Substitutions in a nanobody designed against Ivy

The target is inhibitor of vertebrate lysozyme (Ivy) from the Cyanobacteriota/Melainabacteria group.

Target sequence: MKTIKAFAVLGLLSILNACSGSAVAAENYPFEIKKANRAALRTYQKIVPATYMAMPWIYTLEGTSPPMSITKFKGKDFYYGSVCMPHNCGGNTVIFLIAKDASSAYGLLCSDSLTKGKEVEFGAHDDAAKKLMEKQLAN

Starting nanobody, numbered sequentially along the chain: QVQLVESGGALVQPGGSLRLSCAASGFTFSDYPVRWYRQAPGKEREWVAGMSVGTGIPSYEDSVKGRFTISRDDARNTVYLQMNSLKPEDTAVYYCNVYTDDDYWGQGTQVTVSS

All structures and binding outcomes here are computed, and none has been measured.

Round 1. If the binder takes on I57P, S59T and D101E, its engagement with the target will likely be severely impaired. In the starting design, which is the first reference, CDR2 residue Ile57 rests against target Ala50 and Thr51, and Ser59 against target Met55. Asp101 in CDR3 forms salt bridges with target Arg38 and Arg42. The variant cannot be placed reliably. Glutamate keeps the charge, so its extra length or the CDR2 changes may be responsible.

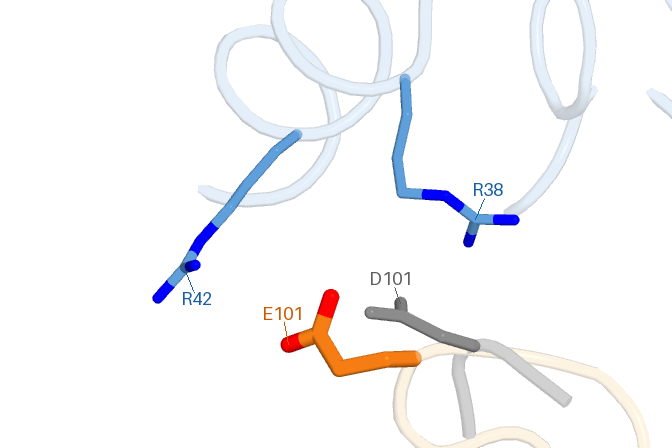
D101E beside target Arg38 and Arg42, with the old side chain gray, the new one orange and target residues blue. Dashes in these pictures mark polar contacts in a single prediction; only those that persist from model to model count as bonds in the text.

Round 2. Here is the call for R35W with Y99L: predicted binding is down. In the reference, CDR1 residue Arg35 lies against target Pro56, while Tyr99 in CDR3 meets target Lys34, Tyr59 and Thr60 and hydrogen-bonds to Gln45. Leucine cannot make that bond, but there is no dependable pose to show what either new residue does. The reference stands.

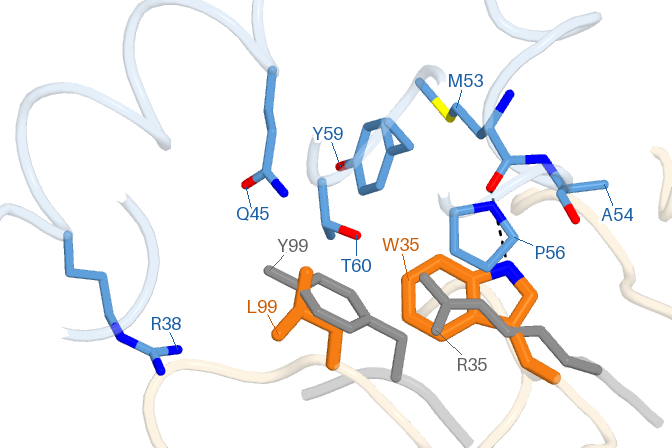
R35W and Y99L with target Arg38, Gln45, Pro56, Tyr59 and Thr60.

Round 3. Grafting I57F and S59Y onto the reference greatly loosens its modelled grip. Both substitutions put aromatic rings where smaller CDR2 side chains meet target Ala50, Thr51 and Met55. No convincing complex emerges, perhaps because this patch has little room for rings, and the pair is dropped.

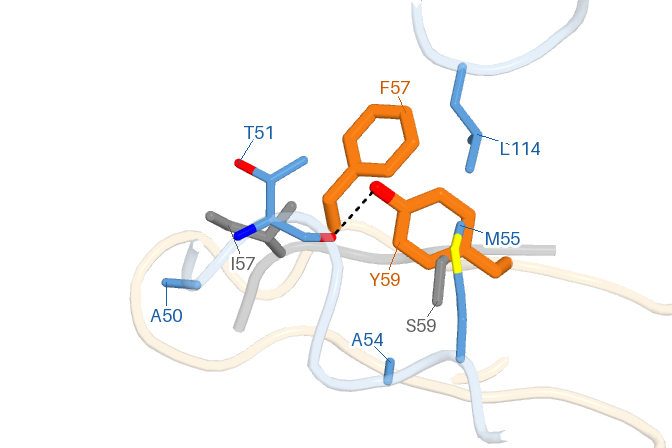
S59Y and I57F near target Ala50, Thr51, Ala54 and Met55.

Round 4. For V34I, G50R and D101Y, the computed verdict is a large loss. Binder Val34 in CDR1 and Gly50 in CDR2 only graze target Ala54. Arginine adds considerable bulk where there was no side chain, and tyrosine removes the charge paired with target Arg38 and Arg42. Either could explain why the variant finds no settled position, and it is discarded.

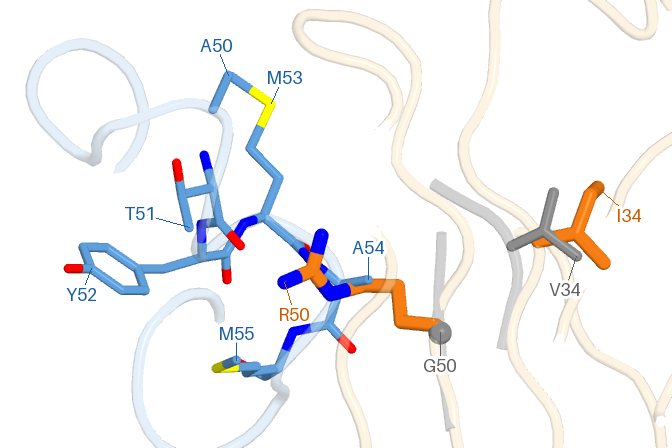
G50R and V34I laid onto the reference pose, beside target Ala50 through Met55.

Round 5. With I57L and D101Q, engagement will likely be much weaker. Leucine reshapes the side chain facing target Ala50 and Thr51, while neutral glutamine cannot reproduce the salt bridges to the target arginines. The lost charge is a plausible cause, though the new geometry is uncertain. Neither substitution is kept.

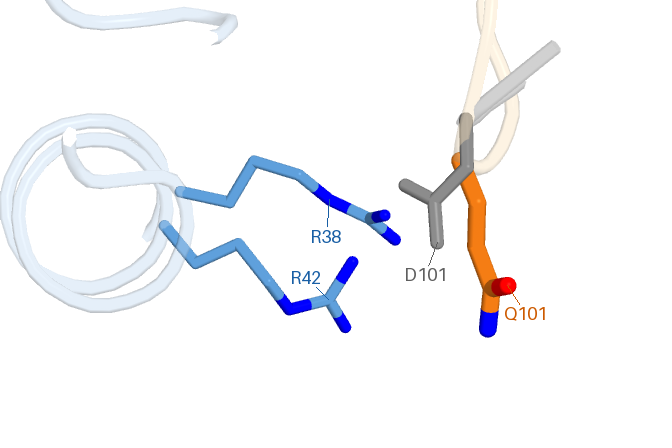
D101Q beside target Arg38 and Arg42.

Round 6. The call for V53I, S59I and D101H is that predicted binding falls sharply. Val53 in CDR2 only brushes target Met53. The other substitutions put a branched side chain by target Met55 and a mostly neutral ring by Arg38 and Arg42. Their new contacts are unresolved, and the reference is unchanged.

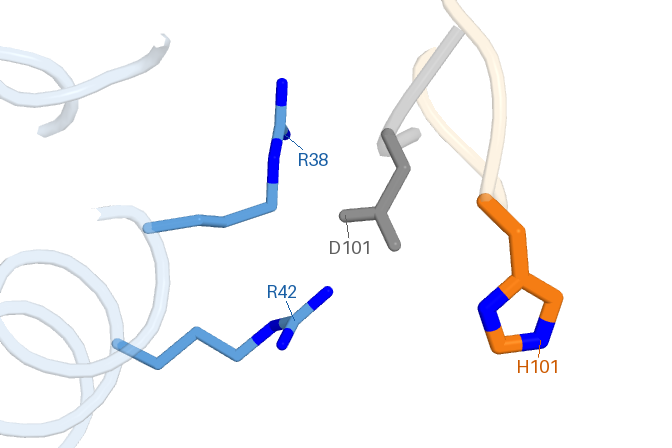
D101H overlaid on the reference pose, with target Arg38 and Arg42.

Round 7. Adding S59W and Y99N to the reference markedly weakens its expected hold. Tryptophan may crowd the site at target Met55, and asparagine is probably too short to span the tyrosine's contacts with target Lys34, Gln45, Tyr59 and Thr60. No trustworthy pose confirms either reading, and both substitutions are set aside.

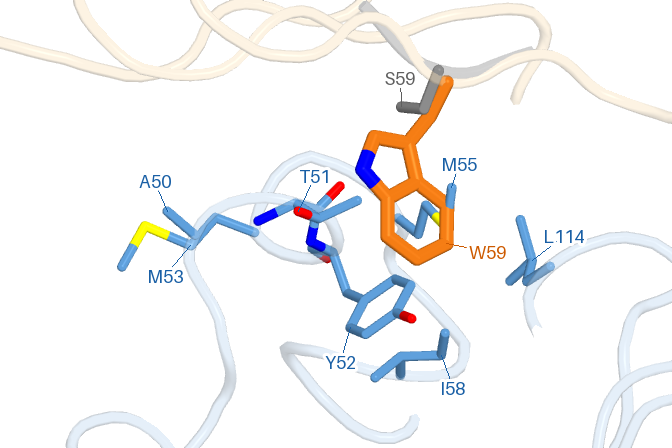
S59W on the reference pose, among target Ala50, Thr51, Met53 and Met55.

Round 8. V34I, S52N and S59L receive a computed verdict of heavy loss. In the reference, CDR2 residue Ser52 skims target Ala50, Met53 and Ala54, and binder Val34 is similarly peripheral. Asparagine may suit that nonpolar patch poorly, and leucine again enlarges binder position 59. The variant has no reliable placement and is not retained.

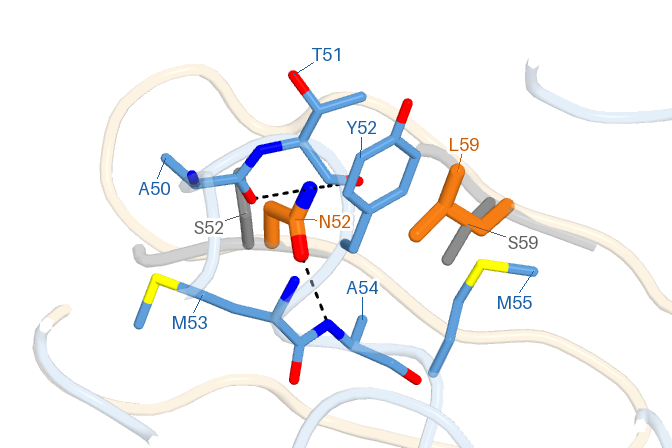
S52N and S59L facing target Ala50 through Met55.

Round 9. If the binder acquires Y99K and D103N, its engagement will likely be badly impaired. Asp103 in CDR3 forms a salt bridge with target Lys34. The pair removes that acid and puts a positive charge near the same lysine, so repulsion is a reasonable inference, although the bound arrangement is undetermined. The starting design remains the reference.

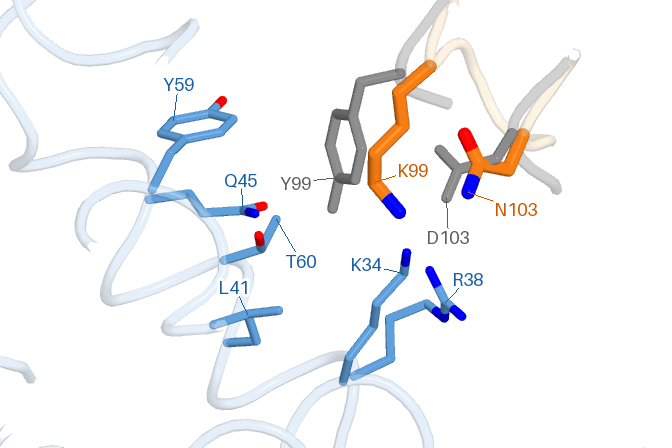
Y99K and D103N on the reference pose, with target Lys34, Arg38, Gln45, Tyr59 and Thr60.

Round 10. Here is the call for R35W with S59A: predicted binding is up. Where Arg35 leaned on target Pro56, Trp35 contacts Ala54, Pro56, Tyr59 and Thr60 and hydrogen-bonds to the target backbone at Met53 and Ala54. Binder Ala59 keeps the contact with target Met55. Elsewhere, binder Trp47 and Ile57 lose their packing against target Ala54 and Ala50, respectively.

The indole's broad face and hydrogen-bond donor seem to suit this site. However, R35W also appears in the unsuccessful round 2, so its partner matters and it cannot take sole credit. This variant becomes the reference.

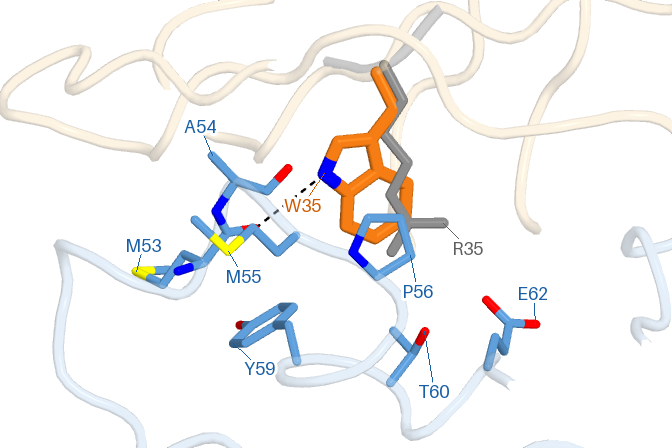
R35W with target Met53, Ala54, Pro56, Tyr59 and Thr60.

Round 11. Grafting Y32N, S52L and Y99L onto the reference improves its modelled grip. Leu52 turns serine's glancing approach into hydrophobic packing against target Ala50 and Met53. Leu99 gives up target Gln45, Tyr59 and Thr60, keeps Lys34 and adds Arg38. Position 32 in CDR1 makes no lasting contact before or after.

Binder Ala59 now also reaches target Ala54, and the backbone of binder Thr100 hydrogen-bonds to target Arg38. Trp35 loses its bond to target Met53 and its packing against Ala54, while binder Val53 no longer packs against target Met53. Leu52 or Ala59 may explain why Trp35 and Leu99 fare better together than in round 2, but neither is isolated. All three substitutions are carried forward.

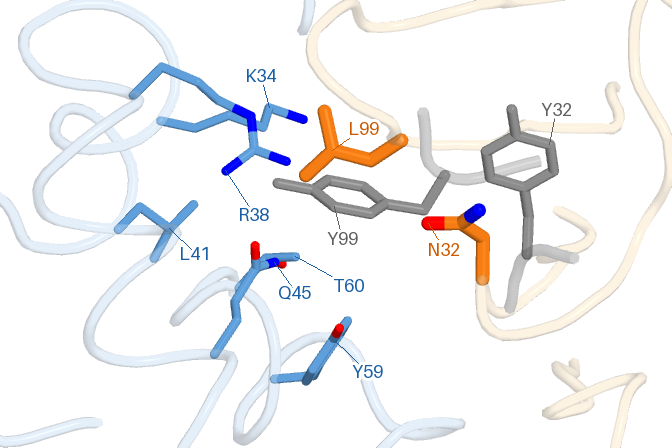
Y99L and Y32N, with target Lys34, Arg38, Gln45, Tyr59 and Thr60.

Round 12. For G50I and L52I, the predicted verdict is a large loss. Isoleucine adds bulk at binder position 50, beside target Ala54. At position 52 it moves the branch nearer the backbone, which could spoil the fit against target Ala50 and Met53. No clear pose results, and the round 11 design stays.

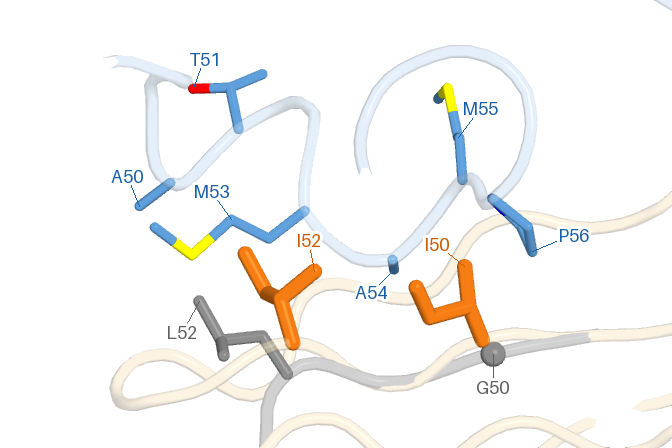
L52I and G50I laid onto the reference pose, near target Ala50, Met53 and Ala54.

Round 13. Should the binder take on A59P and L99I, engagement will likely suffer greatly. Proline may distort the backbone that holds Ala59 against target Ala54 and Met55, and isoleucine may not reach target Lys34 and Arg38 as leucine does. The modelled complex is too uncertain to tell, and neither is adopted.

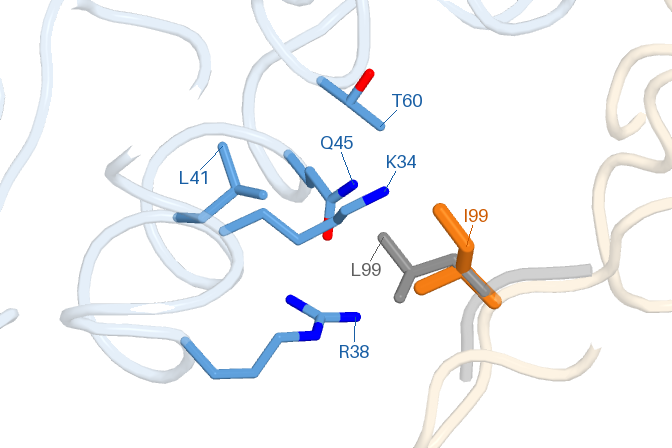
L99I on the reference pose, beside target Lys34, Arg38 and Leu41.

Round 14. The call for G54R with P58T is that predicted binding rises. Both lie in CDR2. Position 54 has no persistent target contact as glycine or arginine, and Thr58 only grazes target Ala54, as proline did. The contacts do not explain the gain. Both substitutions enter the reference.

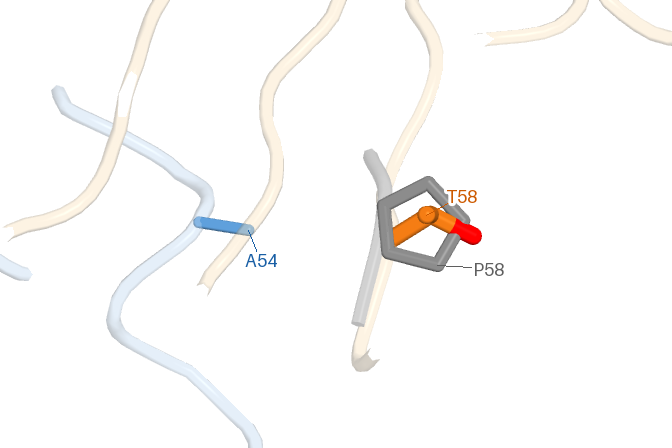
P58T beside target Ala54.

Round 15. Putting L52M and L99K into the reference greatly loosens its predicted grip. Met52 keeps target Met53 but loses Ala50. Lys99 trades leucine's packing for a salt bridge with target Glu62, while sitting close to the like charge of target Lys34. The binder shifts, its Pro33 leaves target Met53, and its Asp101 gains a backbone hydrogen bond to target Arg38. Repulsion and lost packing appear to outweigh the new polar contacts, and the pair is rejected.

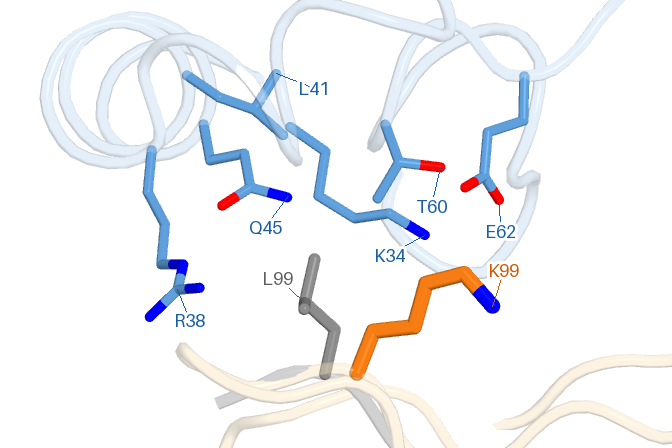
L99K with target Lys34, Arg38 and Glu62.

The best design overall comes from round 14 and carries Y32N, R35W, S52L, G54R, P58T, S59A and Y99L. It is predicted to bind far better than the start, with a confidently modelled interface.

Final sequence: QVQLVESGGALVQPGGSLRLSCAASGFTFSDNPVWWYRQAPGKEREWVAGMLVRTGITAYEDSVKGRFTISRDDARNTVYLQMNSLKPEDTAVYYCNVLTDDDYWGQGTQVTVSS

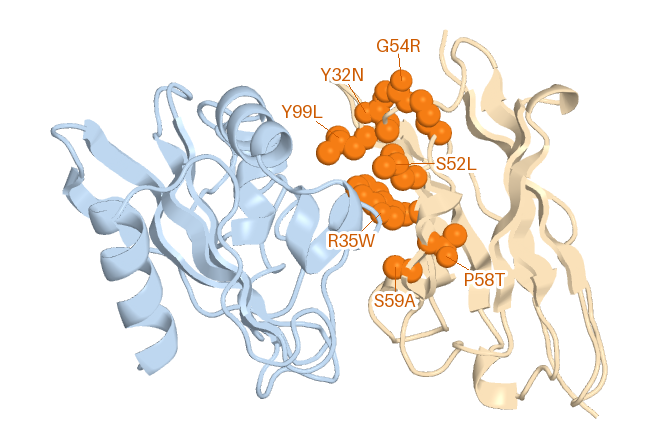
The final complex, with the target pale blue, the binder pale orange and side chains that differ from the start as orange spheres.

The predictions favor nonpolar coverage of the target stretch from Ala50 to Thr60. That means tryptophan at binder position 35, bonded to the backbone of target Ala54, leucine at 52 against target Ala50 and Met53, and a small residue such as alanine at 59. Binder Pro33, Trp47 and Ile57 complete this surface, and framework Glu46 hydrogen-bonds to target His87. Facing the target's basic residues, they favor a CDR3 with Leu99 against Lys34 and Arg38, the Thr100 backbone bonded to Arg38, and aspartates at 101 and 103 paired with Arg42 and Lys34.

Because every substitution is tested alongside others, the cautions are inferences. The predictions disfavor bulk at binder position 50, larger residues or proline at 59, lysine at 99, and replacing Ile57 or either of those aspartates. Shape appears to matter as well as hydrophobicity, since variants with isoleucine in place of Leu52 or Leu99 are also predicted to bind much less well.